How can a small protein cover oily side chains on an exposed strand and its neighboring loops while also accommodating the charged and polar groups around them? That is the problem posed by this site on a DUF493 domain-containing protein from Bacteroidota, where isoleucine, leucine and phenylalanine lie among lysine, glutamate and serine.

The target sequence is: MSEGTFDKLREQLELQEWPNVYLFKFIVPNTPHLLAQTTALFDETAHIQFHESSNAKFVSVSVKEMMLDVDSIIEVYNKAQKIEGIISL

The starting design, a helical minibinder of 68 residues, is: SPNALKNLSPADSDSLVAFLRELAREDAAAAGVSFSEMIDRELDAPGRNMGDPEDYRHAKALIERARQ

Modelled complex:
């Protein structure tokens, strides 16, 4: 499932050098459980910013993190796909 | 699956589209690209090529609505 799914992402990421800073952006429903699942994708040292939608039903989660290689980035997206209602930007 | 994208009420769907539009405008400014280019990037984002195919299609539809 995830191997072929991420072929385009891998191709794009391989155009730049690693380690490097990568910006993850997600939108999830504003529920404690889904937010906890989303933040758990990252190391506790990660710099995470949250912004709520105007009706507070959705939260954007922005994470700027030093990533060692393409595989580590793809693994984040692979885990993220399991979070119900997530949108990966 | 009360949190699945396919189960959003019309009001919540509209709110999410507005939020996506707001974020895309901010991201476009930060990246130095046009709003349309940012929407194109988000529609082509490889992270959305994963998981439940139905949620994937709904996410793409929501982002396309944000363009408009």

All structures and binding effects described here are inferred by computation, and none has been measured. Each round mutates the current lead, meaning the best design so far, and mutation names always refer to the binder.

## Round 1

What does p.Asn3Leu/p.Glu42Tyr/p.Gly47Arg do to the starting design?

Predicted affinity rises, and this becomes the current lead. In the binder's opening loop, Leu3 keeps the asparagine's contacts with target Leu34 and Glu84 and adds Pro29, plausibly a better match for a nonpolar side chain. In helix 2, Tyr42 meets target Leu89 as the glutamate did, while Arg47 finds no lasting partner. Contacts also shift elsewhere, and no single mutation can take the credit.

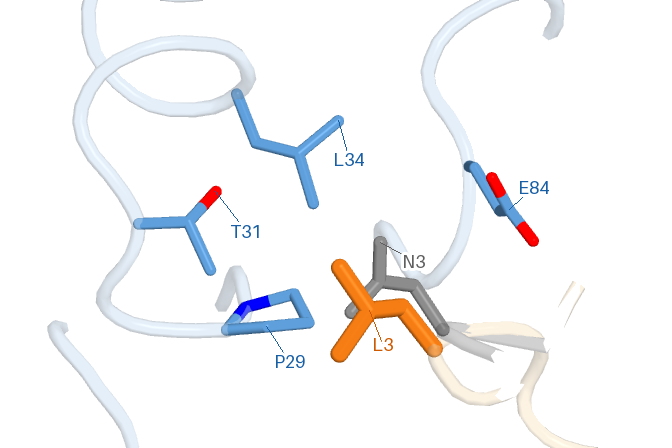
The p.Asn3Leu site, with the old side chain gray, the new one orange, and target Pro29, Thr31, Leu34 and Glu84 blue. Throughout, dashed lines are the polar contacts of just the one model drawn; some don't hold up in repeat predictions, and the text doesn't count them.

## Round 2

How does p.Phe19Lys/p.Ala45Ser/p.Ile63His fare?

It scores far below the current lead. Binder Phe19, in helix 1, lies across target Ile27, His51 to Ser53 and Phe58 to Ser60. Lysine retains only Ile27, Ser60 and a hydrogen bond to the His51 backbone. Binder Ser45 loosens its hold on target Leu89, His63 in helix 3 makes no stable contact, and the binder shifts position. Replacing a broad ring with a charge is a likely cause, though it is not tested alone.

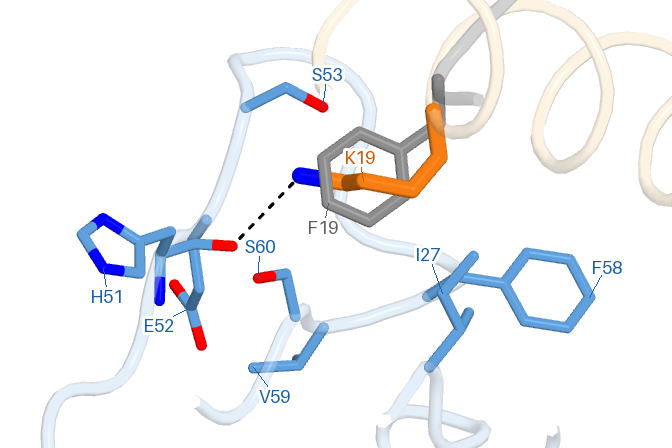
The p.Phe19Lys site with target residues including Ile27, His51, Phe58 and Ser60.

## Round 3

What follows from p.Leu3Phe/p.Ser15Arg/p.Leu23Trp?

Predicted affinity falls sharply. Binder Phe3 additionally reaches target Thr31, and Trp23 in helix 1 spreads beyond target Ile27 and Ser60 to Lys25, Phe26 and Leu89. Binder Arg15 still meets target Asn55 but lacks the serine's hydrogen bond. That loss or crowding by the larger side chains may be responsible. Touching more of the target evidently guarantees nothing.

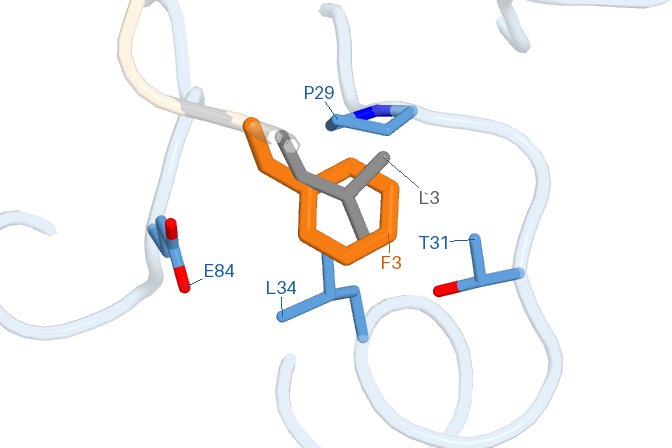
The p.Leu3Phe site beside target Pro29, Thr31, Leu34 and Glu84.

## Round 4

What is the effect of p.Leu16Phe alone?

It is predicted to weaken binding. In helix 1, the leucine rests against target Phe58, and the new ring reaches Ile27 too. However, binder Leu20 loses target Ile27, and the opening loop gives up a backbone hydrogen bond to target Glu84 and a contact with Gly85. The ring appears to gain its place at its neighbors' expense.

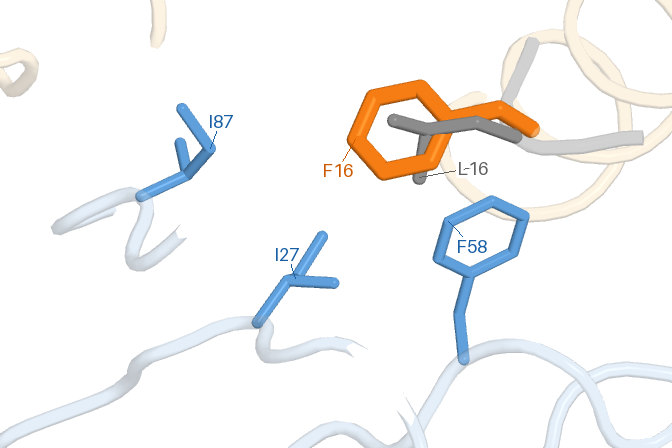
The p.Leu16Phe site with target Ile27, Phe58 and Ile87.

## Round 5

Where does p.Asp12Pro/p.Glu22Leu/p.Ala45Arg leave the design?

It comes out far behind in the prediction. Binder Arg45, in helix 2, adds hydrogen bonds to target Tyr22, Tyr77 and the backbone of target Leu23 and Leu89. But Pro12 removes the binder's salt bridge to target Lys57 and may strain helix 1, while the opening loop loses contacts with target Leu34 and Glu84. Binder position 22 only grazes target His51 either way. The losses may outweigh the new bonds, or the arginine may itself fit poorly.

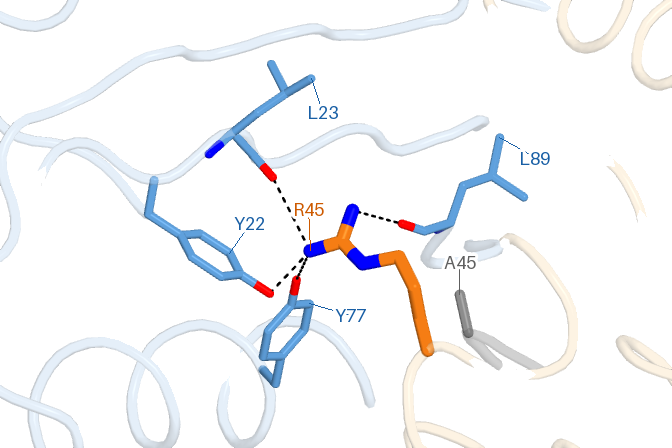
The p.Ala45Arg site with target Tyr22, Leu23, Tyr77 and Leu89.

## Round 6

How does p.Ala4Gln/p.Leu16Tyr/p.Gly51Ile compare with the current lead?

Its predicted affinity is lower. Like phenylalanine, binder Tyr16 reaches target Ile27 as well as Phe58. In the binder's loops, Gln4 touches target Glu84 without the alanine's backbone hydrogen bond, Ile51 settles against target Gln81, and Leu3 loses target Leu34. The result fits a cost for rings at position 16, although the other mutations may contribute.

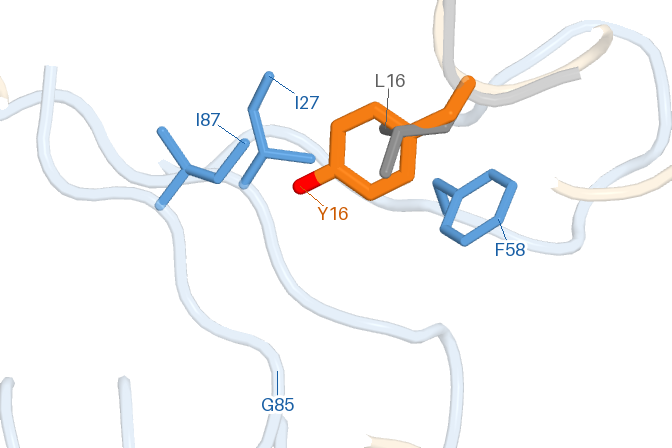
The p.Leu16Tyr site among target Ile27, Phe58, Gly85 and Ile87.

## Round 7

What happens with p.Phe19Tyr/p.Tyr42Met/p.Ala45Phe?

Predicted affinity falls a long way. Binder Tyr19 keeps most of the ring's contacts and hydrogen-bonds to target Ser60 and the His51 backbone, but loses Val59. Binder Met42 still meets target Leu89, and Phe45 extends from there to Tyr77 and Ser88. Burying a hydroxyl can cost more than its hydrogen bonds repay, and position 45 may lack room for a ring, but this round cannot separate those possibilities.

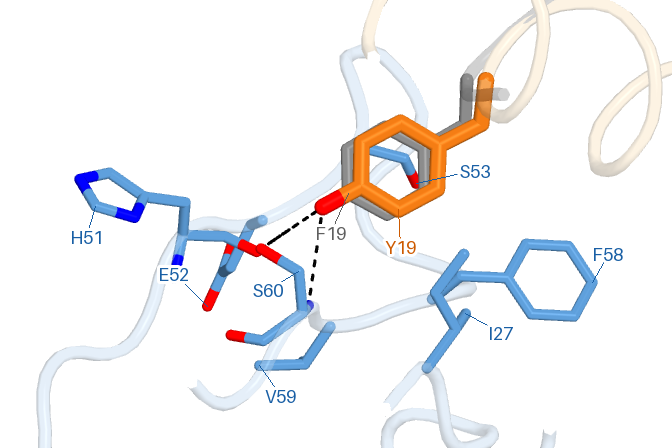
The p.Phe19Tyr site with target residues including Ile27, His51, Val59 and Ser60.

## Round 8

What does p.Leu16Trp do by itself?

The design scores below the current lead. Tryptophan adds target Ile27 and Ile87 to the leucine's contact with Phe58. As in round 4, however, binder Ala4, Leu5 and Leu20 lose their respective links to target Glu84, Gly85 and Ile27. The repetition suggests that aromatic bulk here disturbs the surrounding fit.

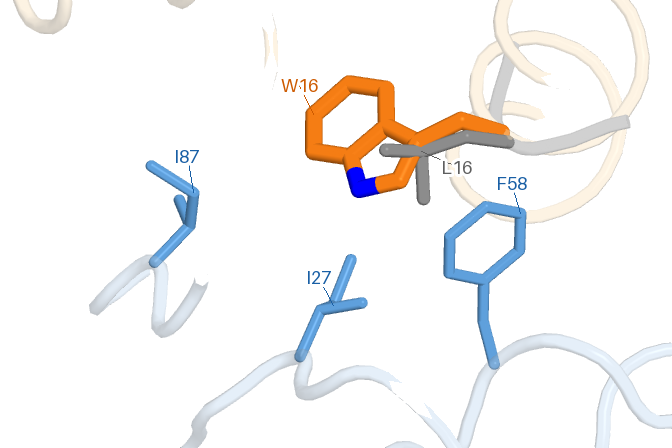
The p.Leu16Trp site with target Ile27, Phe58 and Ile87.

## Round 9

How does the design respond to p.Leu8Val/p.Ser15Gly/p.Ala45Asn?

It comes out behind in the prediction. Binder Gly15 loses the hydrogen bond to target Asn55, and Asn45 loses the alanine's contact with target Leu89. Loop position 8 of the binder remains at the fringe of target Phe58. Glycine tends to destabilize helices and asparagine is a poor partner for leucine, so either could contribute.

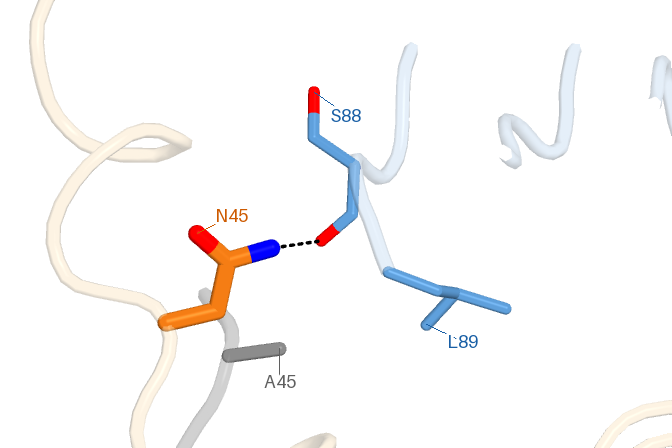
The p.Ala45Asn site near target Ser88 and Leu89.

## Round 10

What comes of p.Ser15Asp?

Predicted affinity is essentially unchanged, and the mutation is not kept. From helix 1, aspartate hydrogen-bonds to target Asn55 as serine does, with some added contact. Both side chains offer oxygen to the asparagine's amide, which may explain their equivalence.

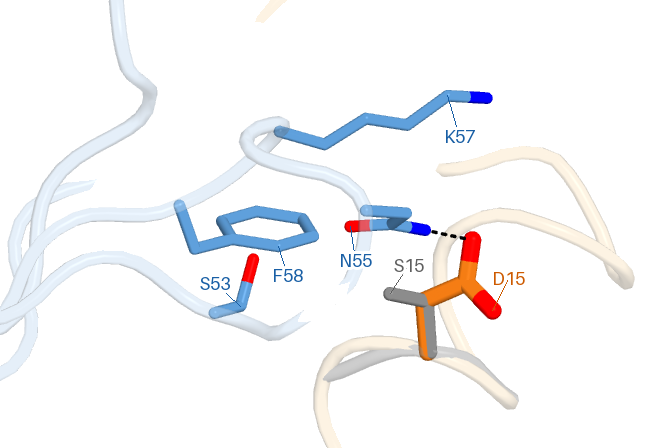
The p.Ser15Asp site with target Ser53, Asn55, Lys57 and Phe58.

## Round 11

How does p.Pro46Ile fare?

It scores above the current lead and replaces it. The proline only brushes target Ser88 and Leu89, and isoleucine is similarly peripheral to those residues and Ile87, so direct contact does not explain the gain. Elsewhere, binder Leu16 gains target Ile87, and binder Asp52 makes a backbone hydrogen bond to target Gln81. Removing a proline from helix 2 may let the binder settle more favorably.

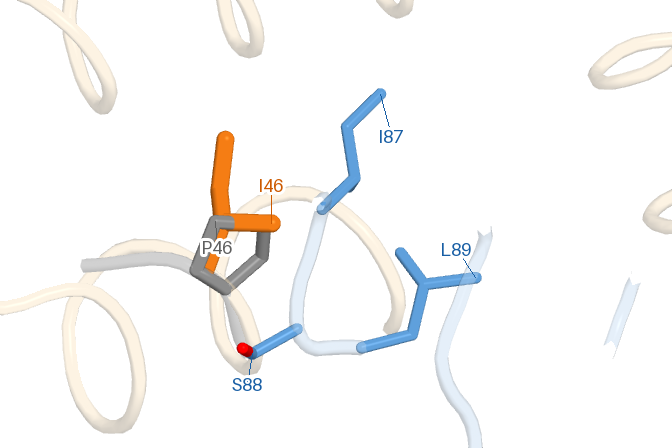
The p.Pro46Ile site near target Ile87, Ser88 and Leu89.

## Round 12

What is the effect of p.Asp27Glu?

The prediction stays about level, so the current lead keeps aspartate. Either acid forms a salt bridge from helix 1 to target Lys25. The longer glutamate also lies against that lysine, but the charge pairing seems to be served equally well at both lengths.

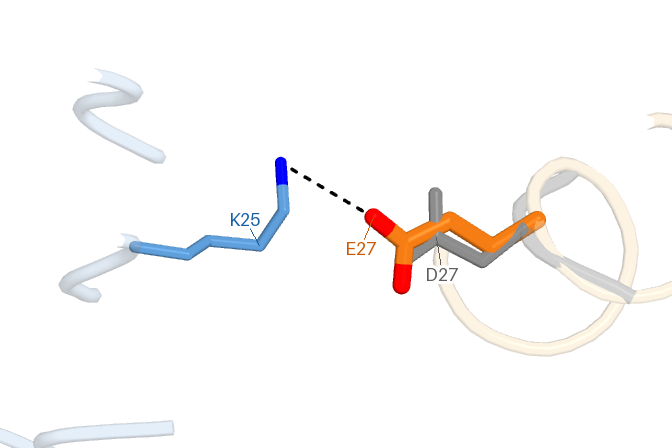
The p.Asp27Glu site beside target Lys25.

## Round 13

What does p.Ser1Leu/p.Phe19Ile/p.Glu26Asp bring?

The combination is predicted to weaken binding. At the binder's tip, Leu1 loses the serine's hydrogen bond to target Glu84. Binder Ile19 keeps target Ile27, Ser53, Phe58 and Val59 but not Glu52 or Ser60, while Asp26 in helix 1 gives up a faint contact with target His51. A branched side chain may cover this surface less well than a flat ring, though the lost hydrogen bond could matter too.

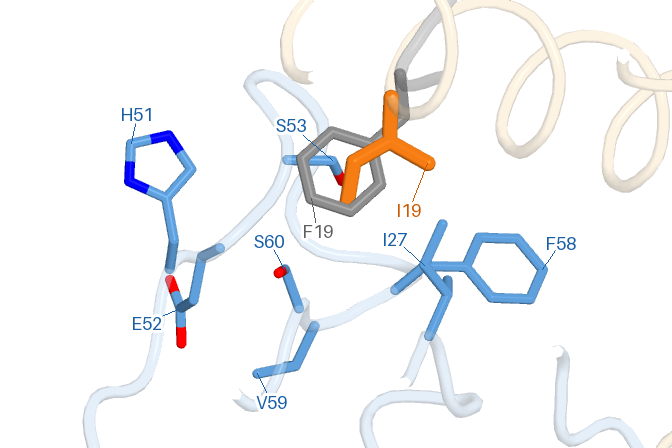
The p.Phe19Ile site with target residues including Ile27, Glu52, Phe58 and Ser60.

## Round 14

How does p.Ser15Asp behave now that the binder carries Ile46?

Predicted affinity again holds about steady, and serine stays. Aspartate preserves the hydrogen bond to target Asn55 and now leans on both Asn55 and Phe58. The extra contact brings no evident benefit.

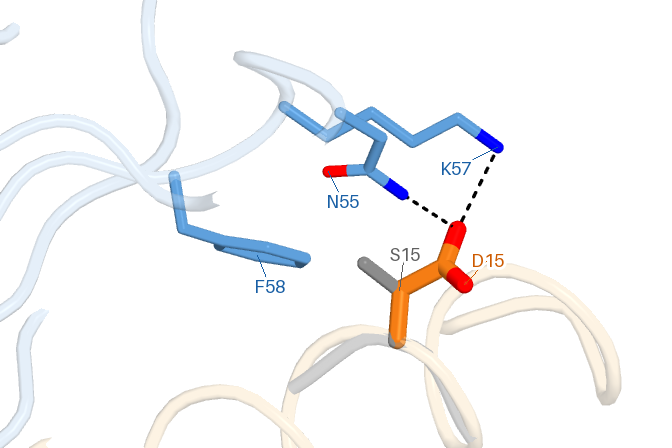
The p.Ser15Asp site with target Asn55, Lys57 and Phe58.

## Round 15

What happens when p.Leu23Arg puts a charge into helix 1?

The design scores about the same as the current lead and is not carried forward. Arginine trades the leucine's contact with target Ile27 for His51 and keeps Ser60, while binder Asn49 gains a hydrogen bond to target Tyr77. Position 23 may lie close enough to the edge for the charge to stay in water.

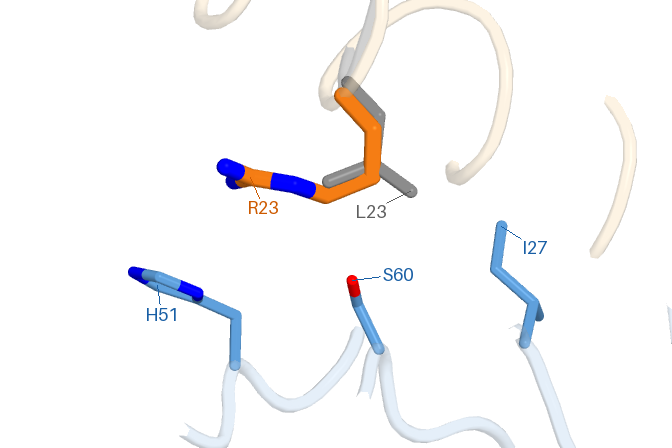
The p.Leu23Arg site with target Ile27, His51 and Ser60.

## Round 16

What about p.Leu20Arg, one helical turn away?

Predicted affinity is far lower. Arginine keeps the leucine's contact with target Ile27 and adds Leu89, so no lost contact explains the drop. Both partners are nonpolar, which suggests that the charge is buried with nothing to compensate it.

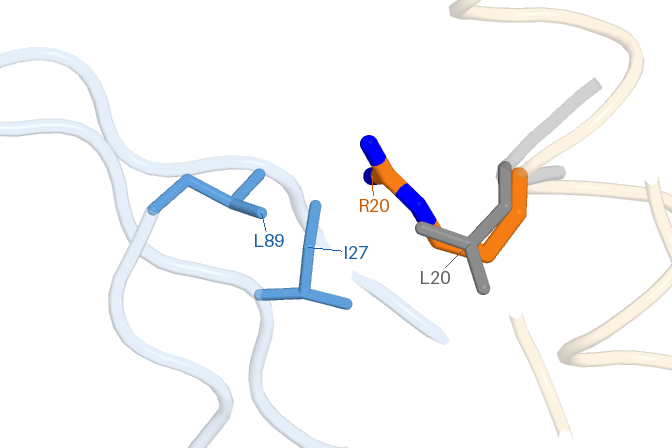
The p.Leu20Arg site with target Ile27 and Leu89.

## What does this target want from a binder?

The best design is the one from round 11, carrying p.Asn3Leu/p.Glu42Tyr/p.Pro46Ile/p.Gly47Arg. Its predicted affinity is far higher than that of the starting design, and its interface is modelled with confidence.

Its sequence is: SPLALKNLSPADSDSLVAFLRELAREDAAAAGVSFSEMIDRYLDAIRRNMGDPEDYRHAKALIERARQ

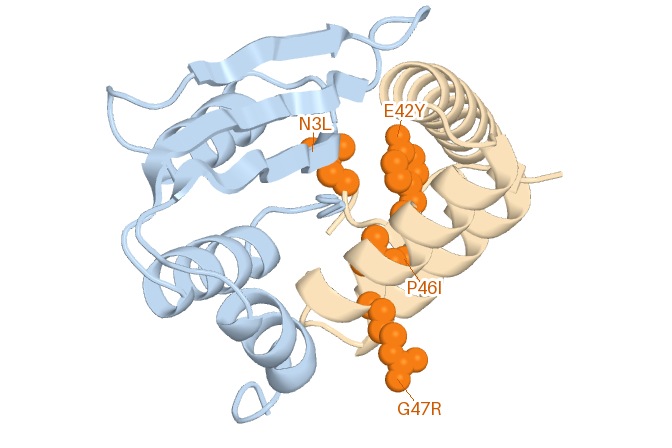
The final complex, with the target pale blue, the binder pale orange and the side chains that differ from the start as orange spheres.

The predictions favor a nonpolar center on helix 1, with binder Phe19 spread over the target surface around Ile27 and Phe58, Leu16 against target Phe58 and Ile87, and Leu20 against target Ile27. Binder position 23 is more tolerant, accepting leucine or arginine.

Around that center, the favored design pairs binder Asp12 with target Lys57, either acid at position 27 with target Lys25, and serine or aspartate at position 15 with target Asn55. Its opening loop offers Ser1 to target Glu84, Leu3 to target Leu34 and Leu5 to target Ile87. In helix 2, Tyr42 and a small Ala45 cover target Leu89, and isoleucine is preferred to proline at position 46.

The predictions argue most directly against arginine at binder position 20 and aromatic rings at position 16. Every replacement of Phe19 or Ala45 also comes out behind, though always alongside other mutations. Overall, they favor side chains that match the local polarity and leave their neighbors' contacts intact over those that simply reach more of the target.